The target was a putative bacterial low molecular weight protein-tyrosine-phosphatase: MKKILFVCLGNICRSPAAEGVFKAKLTEQGLESDYVVDSAGTSGWHIGERADGRMIKSAAQRNYDLQSRSRKVLDSDFDEFELIIAMDRSNVRNLQKMGGGRKHRANCFLMTDFCQKYKGVEEVPDPYYDGEEGFSHVLDLLEDACDELIKRLEAKEL

The starting binder was a nanobody (VHH) of 123 residues: EVQLLESGGGEVQPGGSLRLSCAASGFTFSDAYMSWYRQAPGKQREWVSTINPDGITNYAESVKGRFTISRDNAKNTLYLQMSSLRAEDTAVYYCATELLPYEGGDLLLFDYWGQGTLVTVKP

Co-folded model of the target and the binder:
């Protein structure tokens, strides 16, 4: 059983979408019972909120159902999850600070490290102030990255 | 310097009420998301409630309908009105905020916590 945590700042746009896309792709491949998938935020600003309505709408147009509620990253997440996948470099820096420099189970990666179609894109941008194209672009990046991420996880290359 | 100072904790009978306060200084209180967390002995710290700068509130399911978060921006004070208290509400309650410094161009969050105030609900 592999435990994967997706992380962004608020846990209302990028990381709920990553969780939803990843779960859907696991289901398509019959792998959903082999994984525990969750998402969280580096901030607690939006704890308890559903994903942003614009992200929910964009995801639903692609048949992704975003049901998560925002939570903040916990210290225990660094021991419970094998992989923590951050959306941008600010998320990575905040995760490093939150992990306190101690030895723990989780390995941290950037989501775009797994992109194959969008190799020049270094971060999943925050769409919060963007129009519909911004939310759609985030989903394009996440779909690309999730395909490769599952491939590498199933090949035990992580 | 950021300071958060909780008060109002104490012992109370089941079903009783308490009002917690948190005096804040060293930042623009009216622009901040303010939260209450609690930690029972031997447990992880858990989120209780948040109020945003616009006054919109959210609550953990375990406290909905019993606790009310509020803020007074003129006094830089955060409140938690607790009613219908139960033994499981016994914990140290913390006032908290998360700030992003604007200088340096870095989006590094800093968590600020008060020292906590103990609430004990008798068995």
């Amino acid at each position: 059983m592999k435990k994967i945590l997706f992380v962004c700042l608020g846990n209302i746009c990028r990381s709920p979408a990553a969780e939803g896309v990843f779960k859907a792709k696991l289901t398509e491949q019959g792998l959903e019972s082999d994984y525990v998938v969750d998402s969280a935020g580096t901030s607690g600003w939006h704890i308890g909120e559903r994903a942003d309505g614009r992200m929910i709408k964009s995801a639903a147009q692609r048949n992704y159902d975003l049901q998560s509620r925002s939570r903040k990253v916990l210290d225990s997440d660094f021991d419970e999850f094998e992989l923590i996948i951050a959306m941008d470099r600010s998320n990575v820096r905040n995760l490093q600070k939150m992990g306190g420099g101690r030895k723990h189970r989780a390995n941290c990666f950037l989501m775009t490290d797994f992109c194959q179609k969008y190799k020049g894109v270094e971060e999943v941008p925050d769409p919060y102030y963007d129009g519909e194209e911004g939310f759609s672009h985030v989903l394009d990046l996440l779909e690309d990255a999730c395909d490769e991420l599952i491939k590498r996880l199933e090949a035990k290359e992580l | 310097e950021v300071q958060l100072l909780e008060s109002g904790g104490g012992e109370v009978q089941p079903g009783g009420s308490l009002r917690l306060s948190c005096a804040a200084s060293g930042f623009t209180f009216s622009d901040a998301y303010m939260s209450w967390y609690r930690q029972a002995p031997g447990k992880q710290r858990e989120w209780v409630s948040t109020i945003n700068p616009d006054g919109i509130t959210n609550y953990a399911e375990s406290v909905k309908g019993r606790f009310t978060i509020s803020r007074d921006n003129a006094k830089n004070t955060l409140y938690l009105q607790m009613s219908s208290l139960r033994a499981e509400d016994t914990a140290v309650y913390y006032c908290a905020t998360e700030l992003l410094p604007y200088e340096g161009g870095d989006l590094l969050l800093f968590d600020y916590w008060g020292q906590g105030t103990l609430v004990t609900v008798k068995p």

The site on the target combined loops and helices. The loops contributed Leu9, the stretch from Thr42 to Trp45, Ile47, Gly48, Glu49, Lys72 and Leu74, while the helices contributed Ser76, Glu80, Ser90, Arg93, Asn94, Lys97 and Met98. Numbering is sequential along each chain and follows no antibody scheme. All structures and binding effects described here were computed, not measured.

At the start, the binder's CDR3 made most of the contacts. Its residues 106 to 110 lay along target Ser90, Arg93, Asn94 and Lys97, and its Glu98 and Asp111 formed salt bridges with target Lys72. Binder Tyr33 and Leu100 rested against target Trp45, binder Trp47 and Asn58 met target Ile47 and Gly48, and binder Gln44 reached target Ser76. Each round made one substitution in the best design so far, called the baseline.

In round 1, for leucine 107 to histidine, the model expected binding to fall sharply. This CDR3 leucine had hydrogen-bonded through its backbone to target Ser90 and Asn94, whereas the histidine variant could not be placed reliably on the target. Histidine has the same backbone groups, so the side chain may have mattered by shaping the loop that presented them.

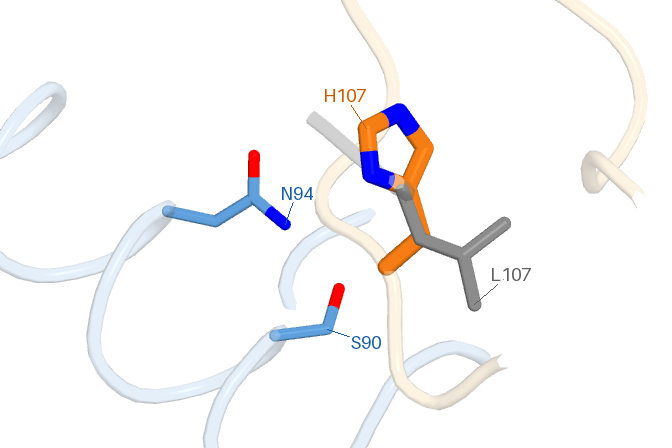
Leucine 107 to histidine, overlaid on the earlier pose, with the old side chain in gray, the new one in orange and target Ser90 and Asn94 in blue. In every panel, a dashed line is a polar contact in that particular model; the discussion ignores those that don't recur across predictions.

For round 2's threonine 50 to tryptophan variant, predicted affinity dropped far below the baseline. Thr50, in CDR2, had only grazed target Gly44 and Trp45, and with tryptophan no dependable complex emerged. A light contact need not mean spare room, and the large indole ring probably did not fit.

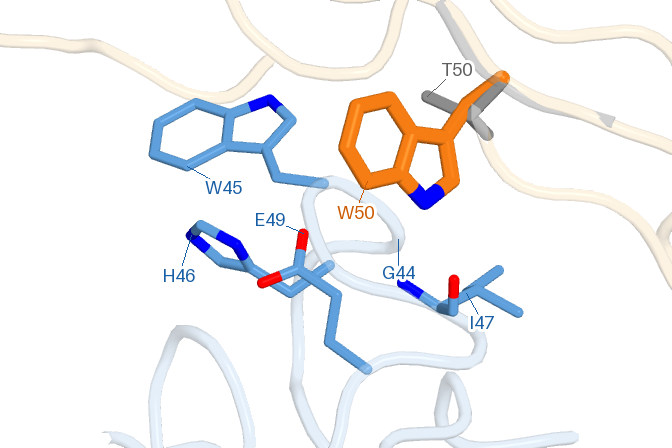
Threonine 50 to tryptophan, overlaid on the earlier pose, near target Gly44, Trp45, His46 and Ile47.

The computed verdict in round 3, on leucine 107 to tryptophan, was much weaker binding. The leucine's backbone bonds to target Ser90 and Asn94 gave way to an uncertain placement of the whole binder. Hydrophobic character alone was apparently not enough to stand in for leucine.

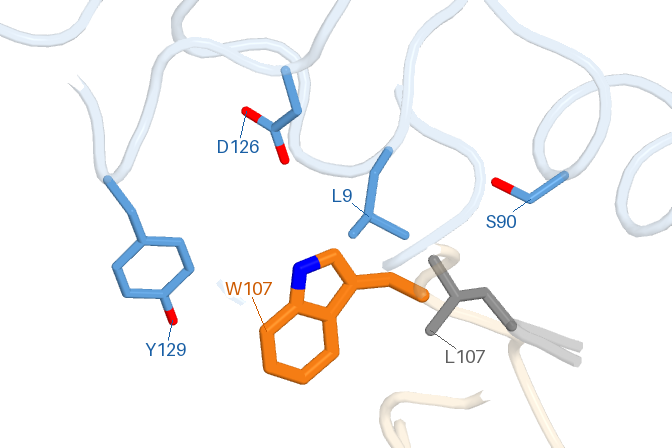
Leucine 107 to tryptophan, with target Leu9, Ser90, Asp126 and Tyr129.

When the binder took on aspartate 106 to glutamate in round 4, the predicted result was a large improvement in binding. In CDR3, Asp106 had both packed against target Arg93 and formed a salt bridge with it, while Glu106 showed just the salt bridge. Glutamate carries the same charge one methylene farther out, which may have let the pair meet with less strain on the loop. This variant became the baseline.

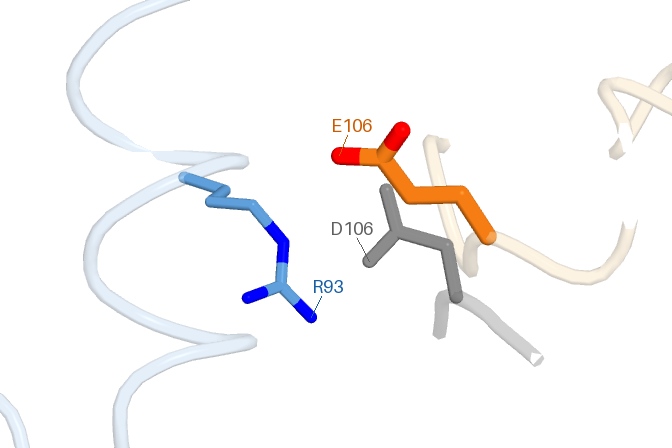
Aspartate 106 to glutamate, beside target Arg93.

In round 5, asparagine 58 to isoleucine made the binder inferior to the baseline in modelled binding. Asn58, in CDR2, had hydrogen-bonded to the backbone of target Ile47 and leaned on target Gly48. Isoleucine kept the Gly48 contact, but a hydrocarbon side chain cannot make the hydrogen bond, which likely accounted for the loss.

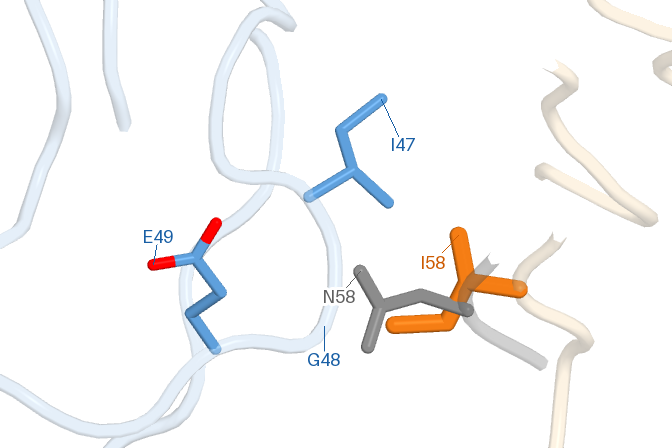
Asparagine 58 to isoleucine, with target Ile47, Gly48 and Glu49.

For proline 53 to leucine, in round 6, the model expected binding to hold about steady. The CDR2 proline had rested against target Trp45, while leucine found no lasting partner. That contact therefore seemed to contribute little, and the baseline stayed as it was.

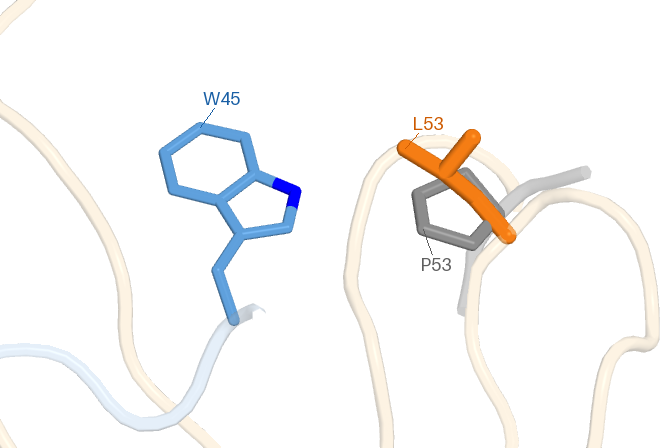
Proline 53 to leucine, near target Trp45.

For the aspartate 31 to threonine variant of round 7, computed affinity fell steeply. Asp31, in CDR1, had only brushed target Trp45, and threonine made no consistent contact. Elsewhere, binder Glu98 lost a hydrogen bond to target Ser43, and binder Trp113 came away from target Leu74. In exchange, binder Glu98 and Leu100 gained packing against target Lys72 and Trp45 respectively, and the backbone of binder Leu107 regained its bond to target Ser90. These mixed shifts did not clearly explain so large a drop.

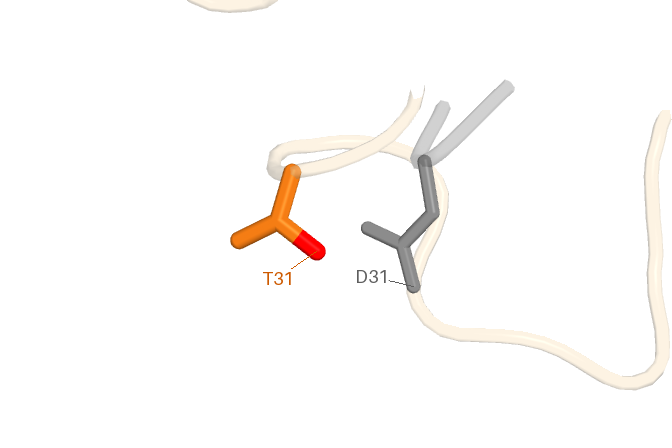
Aspartate 31 to threonine, with no target residue near enough to be drawn.

In round 8, the modelled verdict on aspartate 111 to glutamate was much worse binding. Either acid at this CDR3 position formed the salt bridge with target Lys72. However, binder Gln44 and Trp113 lost their packing against target Ser76 and Leu74 respectively, and binder Asn58 lost its bond to the backbone of target Ile47. Keeping the bridge with a longer side chain may have nudged the whole binder out of register. The same exchange that helped at position 106 thus hurt here.

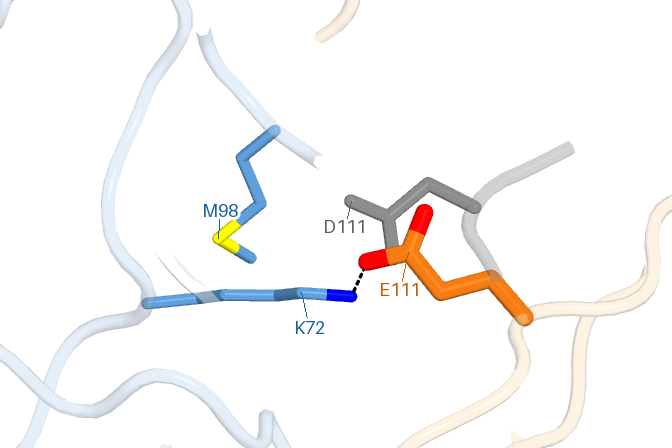
Aspartate 111 to glutamate, with target Lys72 and Met98.

With phenylalanine 110 to valine in round 9, the expected result was a large loss of binding. This CDR3 phenylalanine had lain against target Lys97, which valine scarcely reached, and binder Trp113 also lost contact with target Leu74. Lysine's long hydrocarbon stem offers a surface for packing, and valine was probably too short to use it.

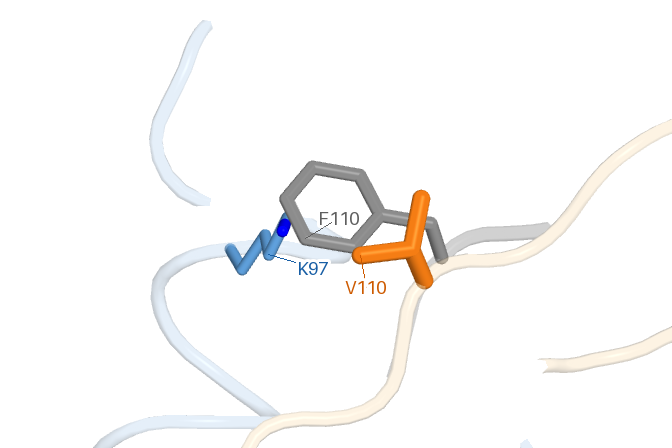
Phenylalanine 110 to valine, beside target Lys97.

In round 10, asparagine 58 to tyrosine left the binder far inferior to the baseline in predicted binding. Where asparagine had engaged the backbone of target Ile47 and touched Gly48, tyrosine yielded no trustworthy arrangement of the two proteins. Tyrosine can donate a hydrogen bond, but its hydroxyl sits at the end of a bulky ring, presumably too far out for this close approach.

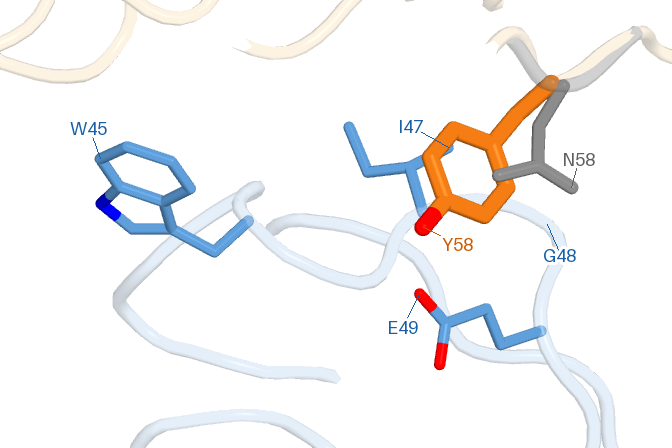
Asparagine 58 to tyrosine, overlaid on the earlier pose, with target Trp45, Ile47, Gly48 and Glu49.

For leucine 107 to lysine, in round 11, the model expected binding to fall. In the baseline, the leucine's backbone bonded to target Asn94, whereas lysine held no stable contact. Together with histidine and tryptophan, this suggested that a compact aliphatic side chain seated this part of CDR3 better than a ring or a long charged chain.

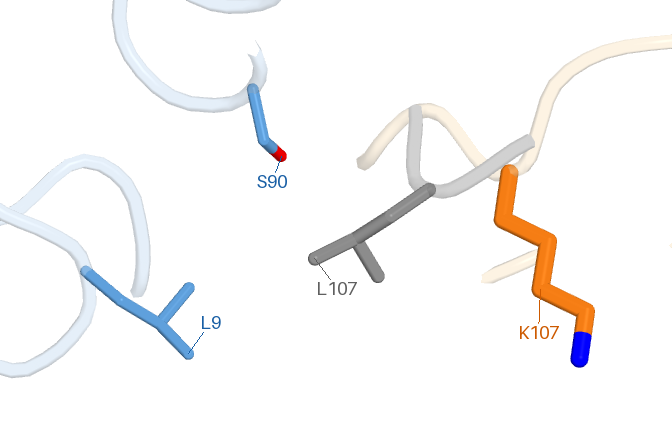
Leucine 107 to lysine, with target Leu9 and Ser90.

For round 12's leucine 109 to phenylalanine variant, predicted affinity rose above the baseline. Leu109, in CDR3, had packed against target Thr42 and Ser43. Phenylalanine packed against target Leu9 and Ser43 and preserved the backbone hydrogen bonds to target Asn94 and Lys97. The larger ring plausibly filled the space beside the nonpolar Leu9 better without disturbing those bonds. The new baseline carried both Glu106 and Phe109.

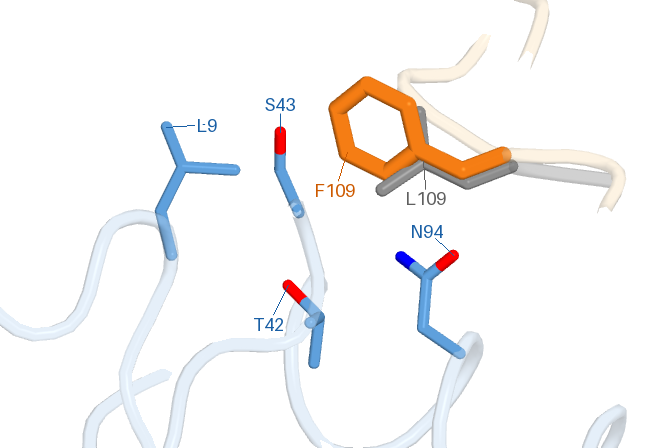
Leucine 109 to phenylalanine, among target Leu9, Thr42, Ser43 and Asn94.

The computed verdict on leucine 108 to glutamate, in round 13, was greatly weakened binding. This CDR3 leucine had spread across target Arg93, Asn94 and Lys97, and glutamate kept only the Lys97 contact. An acid might seem a natural partner for arginine and lysine, yet no salt bridge appeared. The position seemed to face their nonpolar stems more than their charged tips.

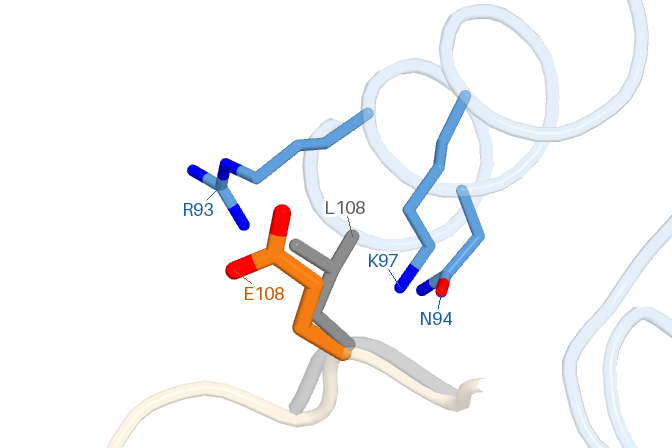
Leucine 108 to glutamate, with target Arg93, Asn94 and Lys97.

When the binder took on phenylalanine 109 to aspartate in round 14, the modelled result was a severe loss of binding. Phenylalanine had joined packing against target Leu9 and Ser43 with backbone bonds to target Asn94 and Lys97, but the aspartate variant settled into no convincing position. Removing the ring and putting a charge into a partly nonpolar space were probably both costly.

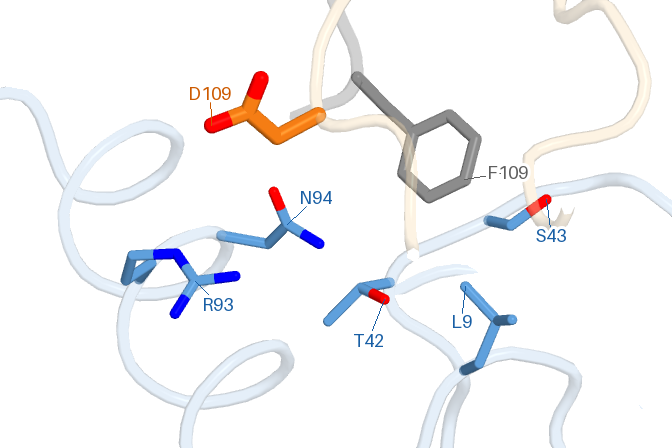
Phenylalanine 109 to aspartate, with target Leu9, Thr42, Ser43, Arg93 and Asn94.

In round 15, asparagine 58 to aspartate put the binder far behind the baseline in expected binding. The amide's bond to the backbone of target Ile47 and its contact with Gly48 were replaced by an ill-defined complex. Aspartate has nearly the shape of asparagine, but its side chain cannot normally donate a hydrogen bond, and its charge would lie near target Glu49. A need for a small, neutral donor would fit isoleucine, tyrosine and aspartate alike.

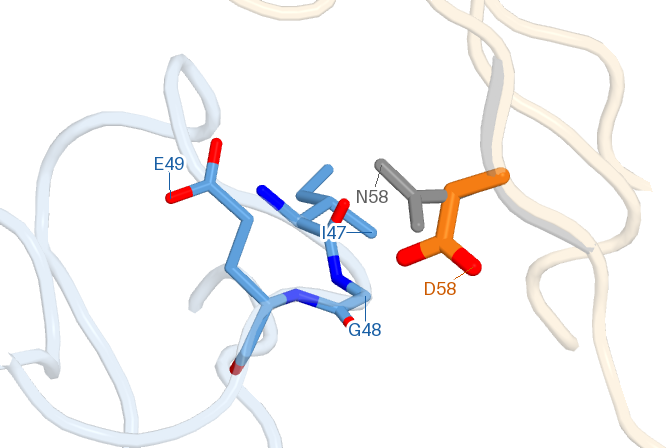
Asparagine 58 to aspartate, overlaid on the earlier pose, with target Ile47, Gly48 and Glu49.

For threonine 50 to arginine, in round 16, the model expected binding to fall a long way. In this baseline the threonine made only glancing contact with target Ile47, and with arginine the binder's position became uncertain. Arginine and tryptophan differ in chemistry but are both large, so crowding was the simplest reading of both results.

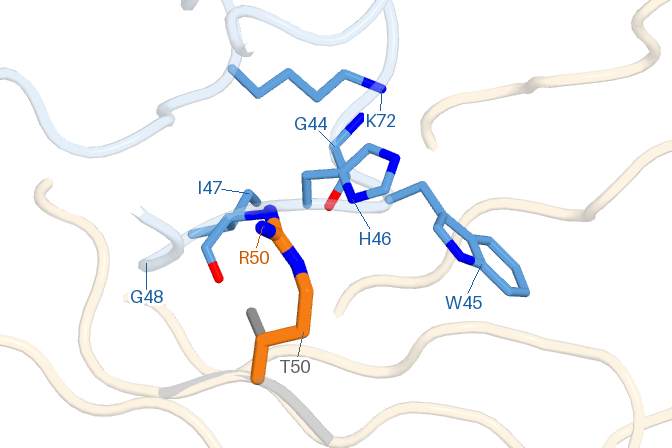
Threonine 50 to arginine, overlaid on the earlier pose, with target Gly44 through Gly48 and Lys72.

For the asparagine 52 to tryptophan variant of round 17, computed affinity sank far below the baseline. Asn52, in CDR2, had just skimmed target Trp45, and the variant gave no reliable bound structure. As at position 50, there may have been too little room for a large ring beside this target loop.

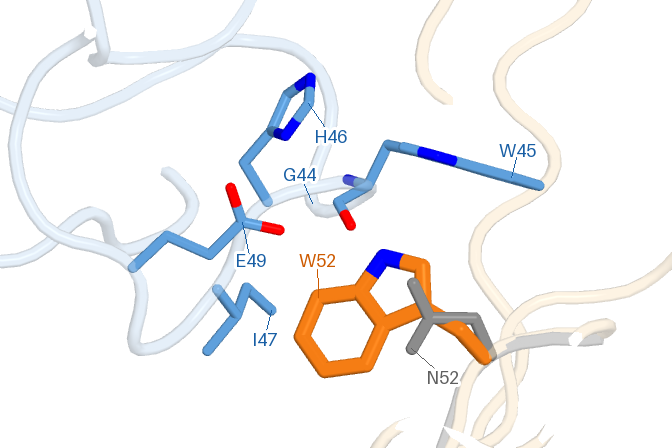
Asparagine 52 to tryptophan, overlaid on the earlier pose, near target Gly44, Trp45, His46 and Ile47.

In round 18, the predicted verdict on proline 53 to threonine was roughly unchanged binding. Proline's packing against target Trp45 dwindled to a faint touch with threonine. As with leucine, giving up that contact appeared to cost little, and the baseline kept its proline.

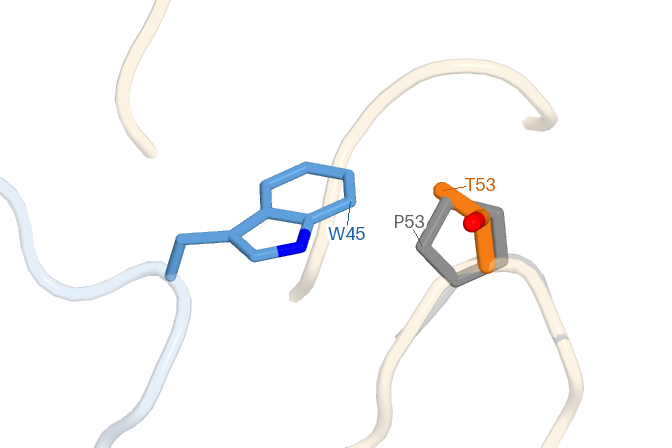
Proline 53 to threonine, near target Trp45.

The best design overall carried aspartate 106 to glutamate and leucine 109 to phenylalanine. Its interface was modelled with confidence, and it was predicted to bind far better than the starting nanobody. Its sequence was: EVQLLESGGGEVQPGGSLRLSCAASGFTFSDAYMSWYRQAPGKQREWVSTINPDGITNYAESVKGRFTISRDNAKNTLYLQMSSLRAEDTAVYYCATELLPYEGGELLFFDYWGQGTLVTVKP

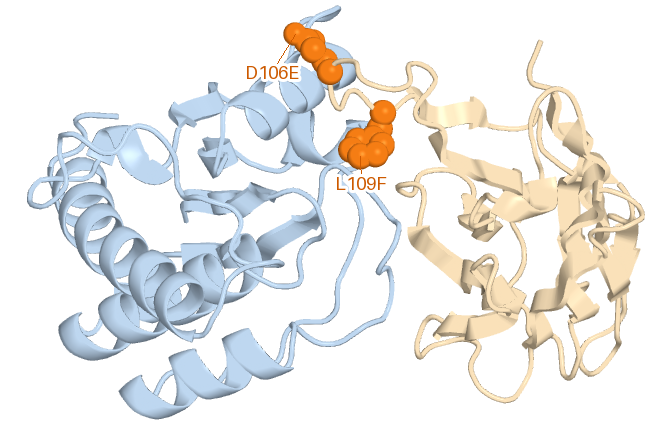
The whole final complex, with the target in pale blue, the binder in pale orange and the substituted side chains, Glu106 and Phe109, as orange spheres.

Taken together, the predictions favored a binder whose CDR3 carried the interface with a hydrophobic run flanked by acids. Leu107 presented its backbone to target Asn94, while Leu108 and Phe110 covered the target surface formed by Arg93, Asn94 and Lys97. Position 109 did best with an aromatic ring reaching target Leu9 and Ser43, its backbone still bonded to the helix. The acids needed the appropriate length as well as charge: glutamate at 106 for target Arg93, but aspartate at 111 for target Lys72. In CDR2, the preferred partner for the backbone of target Ile47 was the small, neutral amide of Asn58. Binder Tyr33, Trp47 and Glu98 also held the target loop from Ser43 to Gly48, and binder Tyr37 and Trp113 met target Leu74, though none of these was varied.

The predictions disfavored bulky side chains at binder positions 50 and 52, charges at 107 to 109, rings at 107, a small side chain at 110 and every replacement tried for Asn58. They also favored keeping Asp31 over threonine, despite its slight contact. Of the positions tested, only 53 appeared indifferent to its substitutions.